User: My target is Replication factor A protein 3 from Cafeteria roenbergensis, possibly just one domain of it, and my binder is a nanobody.

Target: MAASGASSGDAAMPAVPRVNGAMLAGHQGKLVTLVGKITSVSGSTLTLEASDSESVTVHLLSDSALASGERPTDFVEIIGMVAEDGSVREQLAAFLPTGGTPFDLATYNEVVCLAADKFAPLFRD

Starting nanobody: EVQLVESGGGLVQTGDSLRLSCAASGSISSFDVMAWFRQAPGKQRELVARVKKSGSTYYADFAKVRFTISRDTAKQTVYLQMSSLRPEDTAVYYCAVIANYAIYWGQGTQVTVSS

The predicted pose of the binder on its target:
């Protein structure tokens, strides 16, 4: 809900920026929002195809819904901390909607890239 | 669609207790996960605790002893009971929930712990 809770200080850096796989190296130690398609799950580790087609390793919480064998969709939104090795440590995750048109990662990636350009001056500090 | 209202923050002394509340509203009948995050000045936002609909909980290491998360599913409300507060707990505390295949954030409530 972009309109709900919006403030007059819209120029401020996003609280939990949306990123693709290539951007992870620039966000080490930071909390990010990562969207992608689950390609495999092994134990407490998940491999995610990010919106730019980069493969990302996600380390799951012990009680993660993403480790379940019964998933409503392969598409997920993950709030996670970016590790030094470029993997992401899950803190919160939601499955993306399964109704209507299949989720379009390529279009989502265009939005991610546009948002990064909009906030580039704020990151130069 | 989903609106979150945090309350219970304020200025307290070291050693005090404080209870945060986050009431979720909207036409959504079920929330899978409810959580608290915090962000201290100049630091990154970090998970404090989360609770599933089942009642299963998870806590960050700094919170395991001093903080308790709970939820009232009938009221769609999540609580964070904080005890033995320290100046390093000073932060804006944010409610987050998973509902209808989406993650929603509240606007935050300020907690300031003076020494």
């Amino acid at each position: 809900m972009a309109a709900s809770g919006a403030s007059s200080g819209d120029a401020a850096m996003p609280a939990v920026p949306r990123v693709n796989g290539a951007m992870l190296a620039g966000h080490q130690g930071k909390l990010v929002t990562l969207v992608g398609k689950i390609t495999s799950v092994s134990g407490s580790t998940l491999t995610l195809e990010a919106s730019d087609s980069e493969s990302v390793t996600v380390h799951l919480l012990s009680d993660s819904a993403l480790a379940s064998g019964e998933r409503p969709t392969d598409f997920v939104e993950i709030i996670g901390m970016v590790a030094e090795d470029g993997s992401v440590r899950e803190q919160l995750a939601a499955f993306l909607p399964t109704g209507g048109t299949p989720f379009d990662l390529a279009t989502y990636n265009e939005v991610v890239c546009l948002a990064a350009d909009k906030f580039a001056p704020l990151f130069r500090d | 669609e989903v609106q979150l209202v945090e309350s219970g923050g304020g200025l307290v002394q070291t050693g005090d207790s404080l209870r945060l509340s986050c009431a979720a509203s909207g036409s959504i009948s079920s929330f899978d996960v409810m959580a608290w995050f915090r962000q201290a000045p100049g630091k990154q936002r970090e998970l404090v605790a989360r609770v599933k609909k089942s009642g299963s909980t998870y806590y960050a290491d700094f919170a395991k002893v001093r903080f308790t998360i709970s939820r009232d599913t009938a009221k769609q409300t999540v609580y964070l009971q904080m005890s033995s507060l320290r100046p390093e707990d000073t932060a804006v505390y944010y409610c987050a929930v998973i509902a209808n295949y989406a993650i929603y954030w509240g606007q935050g409530t300020q907690v300031t712990v003076s020494s």

Where does it sit?

Reply: Against target strands that include L31, E77, I79 and Q91 through F95, with L61, D63 and P97 in nearby loops. Numbering is sequential along each chain, not an antibody scheme. The structures and binding effects here are plausible, but all are computed, not measured.

User: Tell me whether the binder mutation N100→G leaves the nanobody better or worse off than at the start.

Reply: Far worse, by prediction. N100, in CDR3, has no lasting hold on the target, yet glycine leaves the nanobody without a reliable placement. Contacts don't explain this.

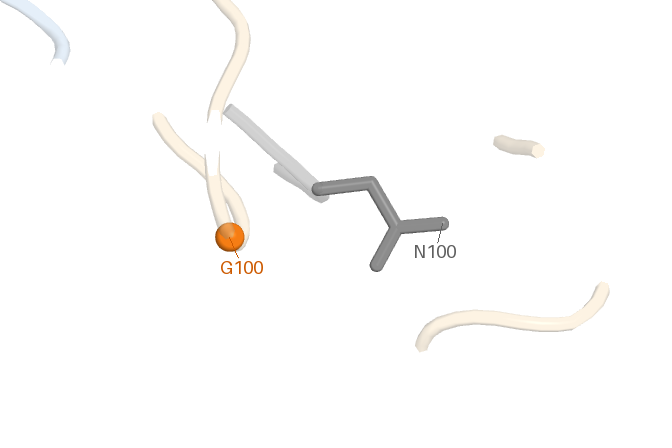
N100→G, with no target residue near enough to draw; close-ups show old side chains gray, new ones orange and target residues blue. Throughout, dashed lines are the polar contacts of just the one model drawn; only those that persist from model to model count as bonds in the text.

User: Any binding benefit from I98→L?

Reply: None, it's a large predicted liability. I98, in CDR3, rests against target L92 and A94, while the leucine design has no dependable pose. The two residues are the same size, so shape may matter.

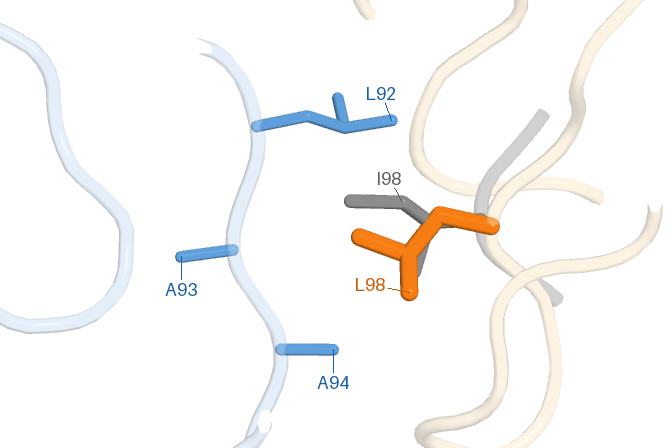
I98→L beside target L92, A93 and A94.

User: Quick check on I98→V: gain, loss or wash?

Reply: A large predicted gain. Valine keeps the contacts with target L92 and A94, though binder L47 loses its backbone hydrogen bond to target Q91. Branched like isoleucine but shorter, valine probably fits more comfortably. This becomes the working design.

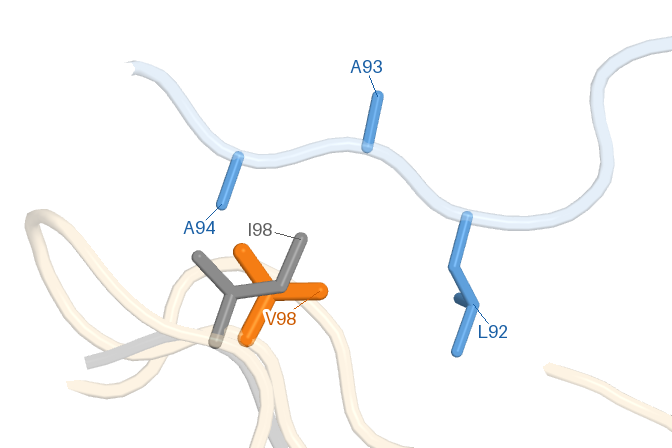
I98→V beside target L92, A93 and A94.

User: Is Y101→V better or worse than the working design?

Reply: Worse, as modelled, so Y101 stays. Both side chains lie against target F95, L96 and P97 from CDR3. Valine may cover this nonpolar patch less fully.

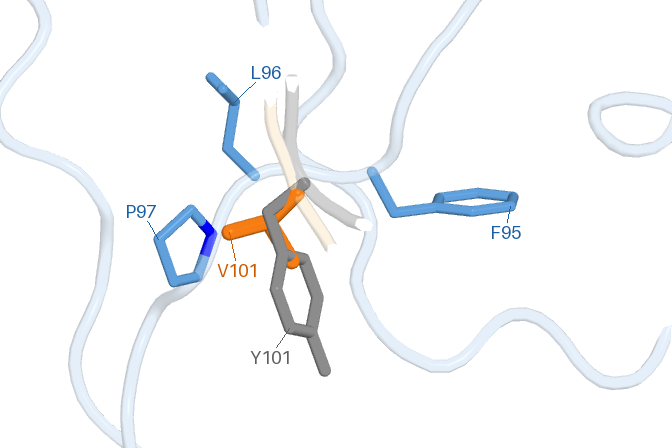
Y101→V with target F95, L96 and P97.

User: Does binding benefit from N100→G with Y101→F?

Reply: No predicted benefit or harm, so neither is kept. Position 100 stays clear of the target, and phenylalanine meets target F95, L96 and P97 as tyrosine does. The hydroxyl seems dispensable here.

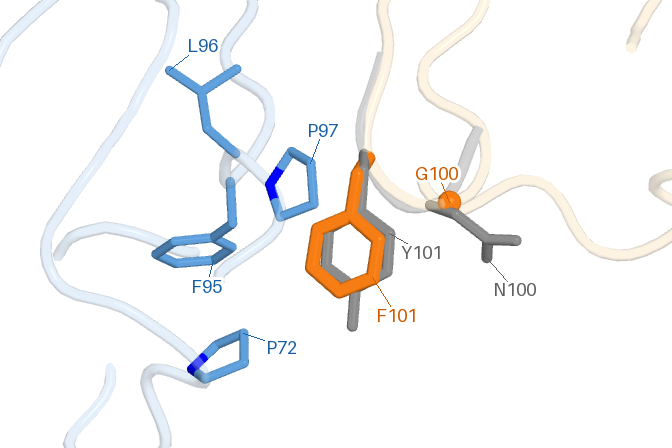
Y101→F and N100→G with target P72, F95, L96 and P97.

User: And N100→G alone on the working design: gain, loss or wash?

Reply: A predicted wash, so N100 remains. Glycine merely grazes target A94 and F95, where asparagine makes no regular contact. This mutation is costly alongside I98, so V98 may make the loop more tolerant.

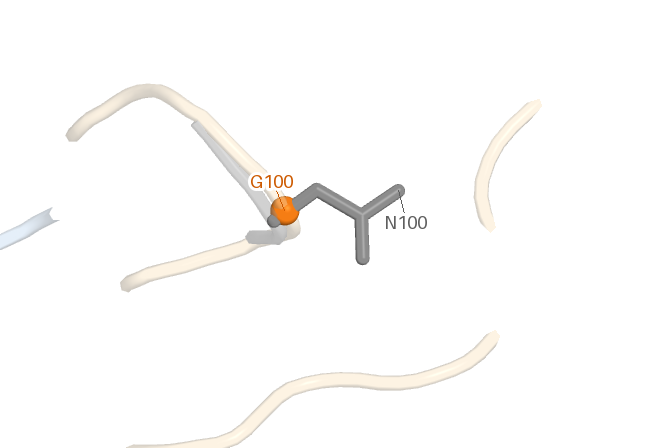
N100→G, with no target residue close enough to show.

User: With Y58→K and A102→L, does the nanobody hold the target better or worse?

Reply: Far worse, in the prediction. Y58 in CDR2 leans on target L61, and A102 in CDR3 brushes target A94 and F95. The mutant has no trustworthy placement. Either charge beside a leucine or bulk at 102 could be responsible.

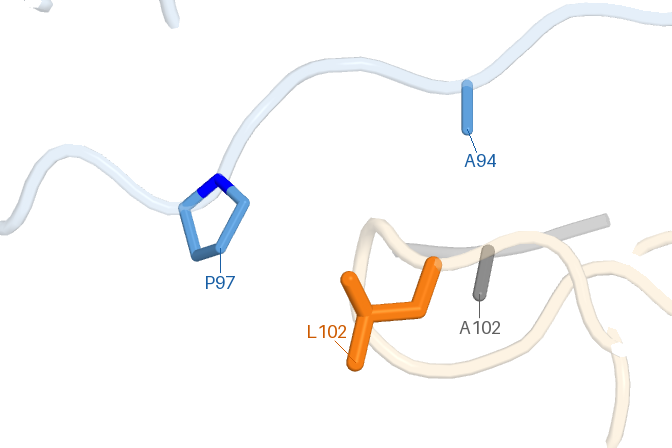
A102→L near target A94 and P97.

User: Any benefit from S56→Q?

Reply: None predicted, and no harm. Serine in CDR2 hydrogen-bonds to target D63, while the longer glutamine simply rests against it. The trade looks even, and S56 stays.

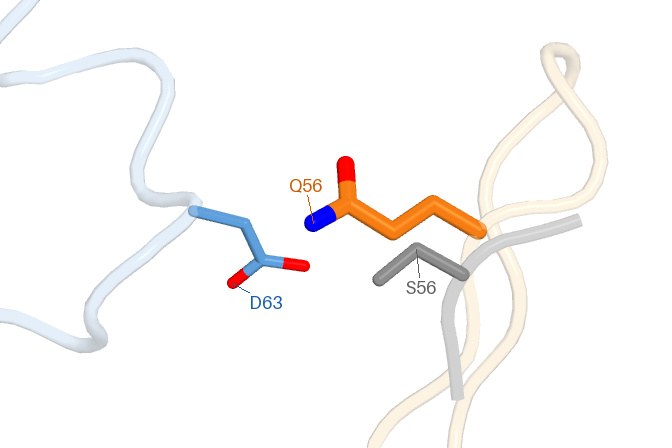
S56→Q beside target D63.

User: V33→I with V98→A: gain, loss or wash?

Reply: A predicted loss. Position 33 in CDR1 touches target L92 either way, while alanine at 98 keeps L92 but loses target A94. Alanine may be too short, though the pairing leaves the cause open.

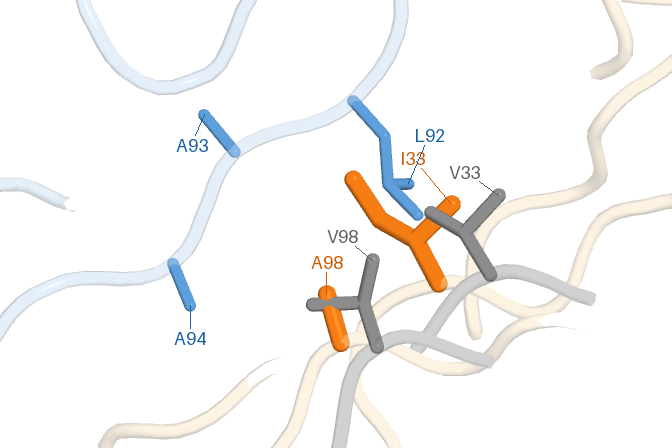
V98→A and V33→I with target L92, A93 and A94.

User: Does a design with R50→K and I103→L fare better or worse than the working one?

Reply: It's predicted to be far worse. R50 in CDR2 touches target L61 and forms a salt bridge with target D63. I103 in CDR3 nestles among target E77, I79, L92, A93 and A94. Although both mutations are conservative, no convincing pose emerges, and I can't separate their effects.

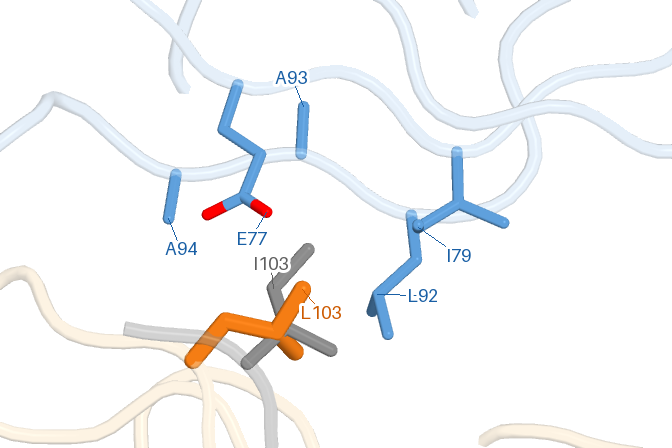
I103→L among target E77, I79, L92, A93 and A94.

User: Would R50→K with A102→Y bring any benefit?

Reply: No, the pair is a predicted liability. Lysine keeps the bridge to target D63 and hydrogen-bonds to the target's Q91 backbone, but loses L61. Tyrosine skims target A94 and P97 instead of A94 and F95, adding bulk with little contact. Either could account for the drop.

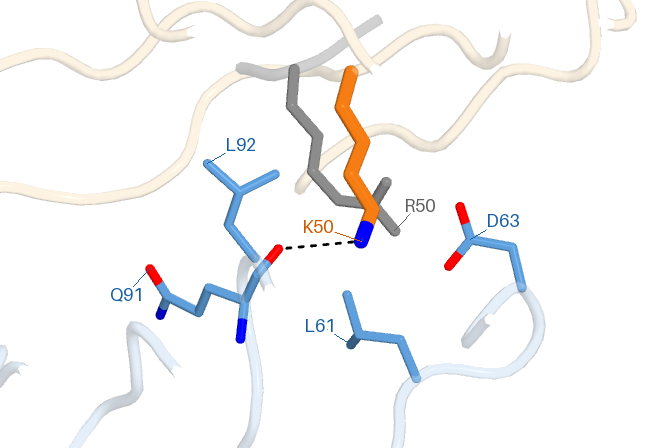
R50→K with target L61, D63, Q91 and L92.

User: Your call on R50→Y: gain, loss or wash?

Reply: A large predicted loss. Tyrosine still touches target L61 and D63, but a hydrogen bond replaces the salt bridge. That aspartate appears to want a positive partner.

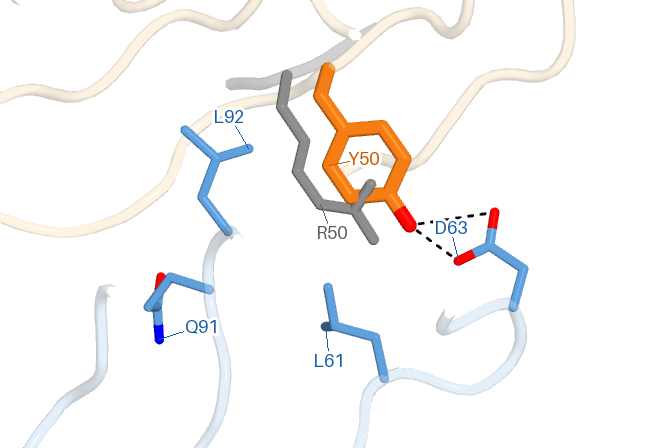
R50→Y with target L61, D63, Q91 and L92.

User: Tell me whether A102→G grips the target better or worse than the working design.

Reply: Better, as computed. Glycine lightly touches target E77 and A94 instead of A94 and F95, and binder I103 gains a backbone hydrogen bond to E77. Binder L47 loses contact with target Q91, and binder Y101 with target F95. Removing the methyl may let the backbone settle closer. G102 joins V98 in the working design.

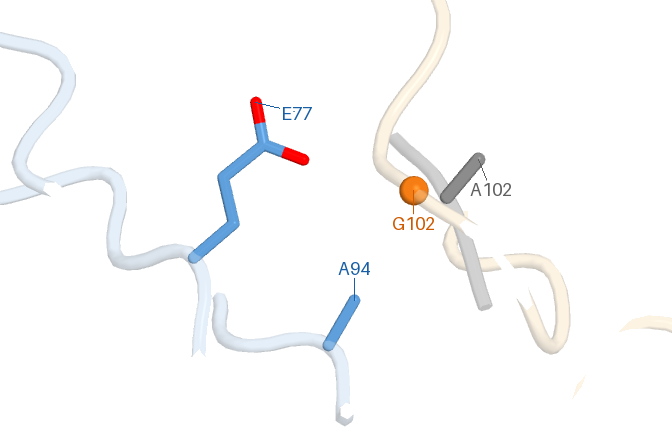
A102→G beside target E77 and A94.

User: Is there a benefit from V33→I plus Y58→I?

Reply: No benefit or harm is expected, so neither carries forward. Position 33 only grazes target L92 either way. Y58 is now off the target, whereas isoleucine reaches target L61 and D63, and binder R50 gains a hydrogen bond to the target's Q91 backbone. Extra contacts don't guarantee improvement.

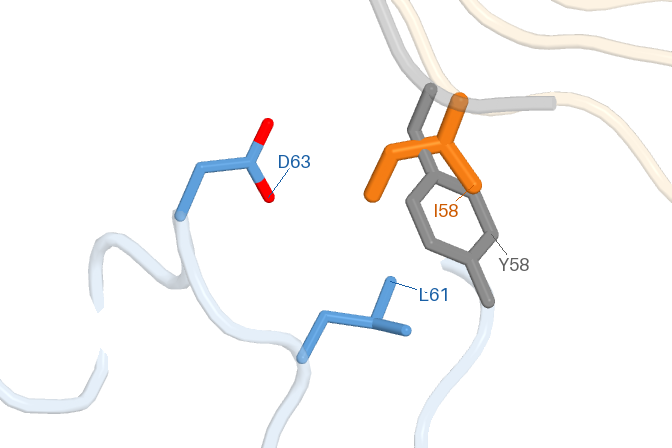
Y58→I near target L61 and D63.

User: G102→Y: gain, loss or wash?

Reply: A large modelled loss. Tyrosine brushes target A94 and P97 instead of E77 and A94. Binder L47 regains target Q91, but binder I103 loses its backbone hydrogen bond to E77. That supports the idea that a side chain here holds the loop away.

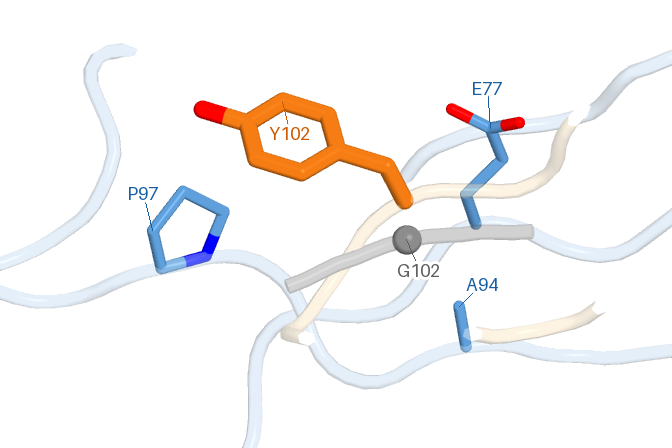
G102→Y with target E77, A94 and P97.

User: Is S56→T better or worse for binding?

Reply: Neither, predicted binding is about equal. Both small hydroxyl side chains make only glancing contact with target D63 in this setting, so S56 stays.

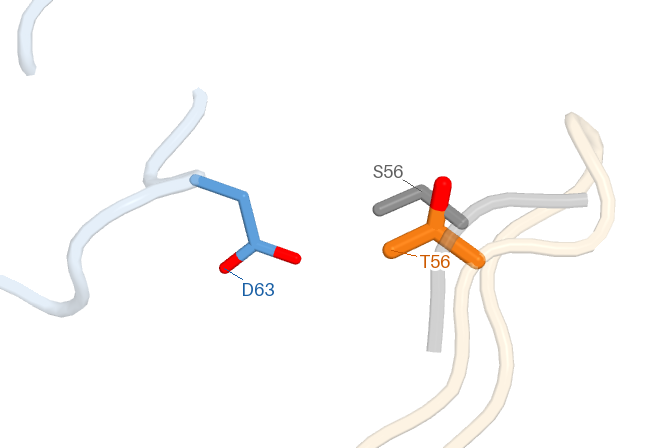
S56→T beside target D63.

User: Any binding benefit from Y58→L with Y101→V?

Reply: Yes, a predicted benefit, and both enter the working design. Leucine makes a nonpolar contact with target L61 that Y58 now lacks, while valine keeps tyrosine's contact with target P97. Y101→V alone hurts in the earlier setting, but tyrosine has since left target F95 and L96, so shrinking it may cost less. Neither mutation can take sole credit.

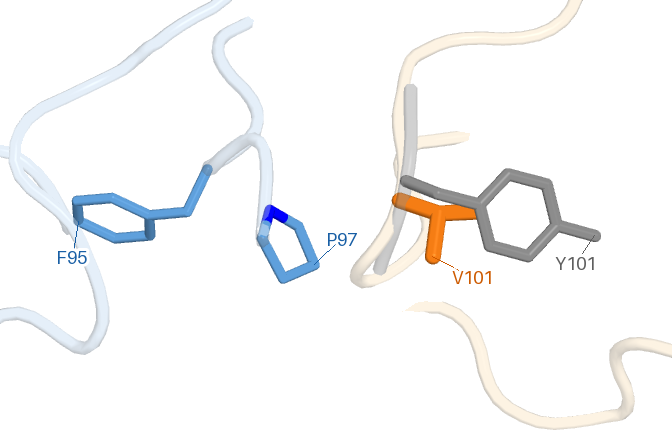
Y101→V near target F95 and P97.

User: And R50→Y on this working design: gain, loss or wash?

Reply: A large predicted loss, so R50 stays. Tyrosine picks up target L61 but again swaps the salt bridge with target D63 for a hydrogen bond, which points once more to charge.

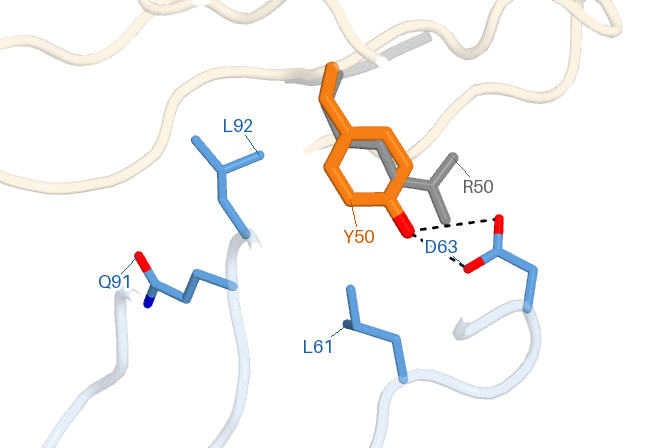
R50→Y among target L61, D63, Q91 and L92.

User: Which design is best overall?

Reply: The one carrying Y58→L, I98→V, Y101→V and A102→G. It has a confidently modelled interface and is predicted to bind far better than the start.

Its sequence: EVQLVESGGGLVQTGDSLRLSCAASGSISSFDVMAWFRQAPGKQRELVARVKKSGSTLYADFAKVRFTISRDTAKQTVYLQMSSLRPEDTAVYYCAVVANVGIYWGQGTQVTVSS

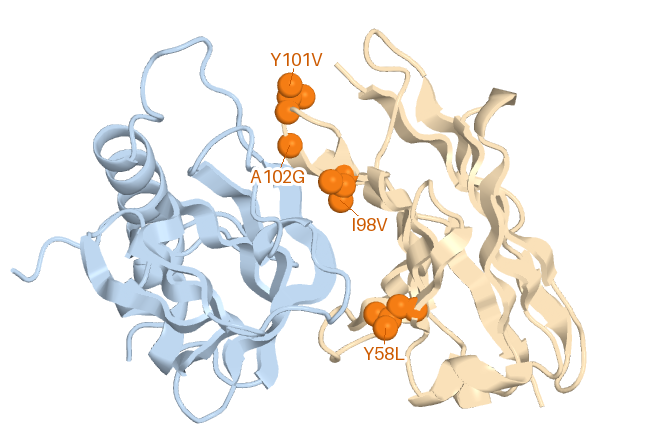
The whole final complex, target pale blue and binder pale orange, with side chains that differ from the start as orange spheres.

User: So what does this target want from a binder?

Reply: The predictions favor a snug nonpolar fit against its strands. Target L92 is surrounded by binder V33, A35, F37, V98 and I103. At 98, valine does best, isoleucine much less well, and leucine worse still. Glycine is favored at 102, apparently letting the backbone of I103 hydrogen-bond to target E77 while its side chain covers target I79 and L92 through A94.

Target D63 favors positive partners, supplied by binder R50 and K52, while binder position 56 tolerates serine, threonine or glutamine. Leucine at 58 against target L61 and valine at 101 against target P97 are favored as a pair. The binder's framework residues Q44, R45 and W105 cover target K30, L31, V16 and I79, though no design varies them.

The predictions argue against leucine at 98, bulk at 102 and tyrosine in place of R50. Alanine at 98, lysine at 50 or 58, and leucine at 103 are suspect, but appear only alongside other mutations. Judge substitutions at 100 and 101 in context, since their predicted effects seem to depend on the rest of the design.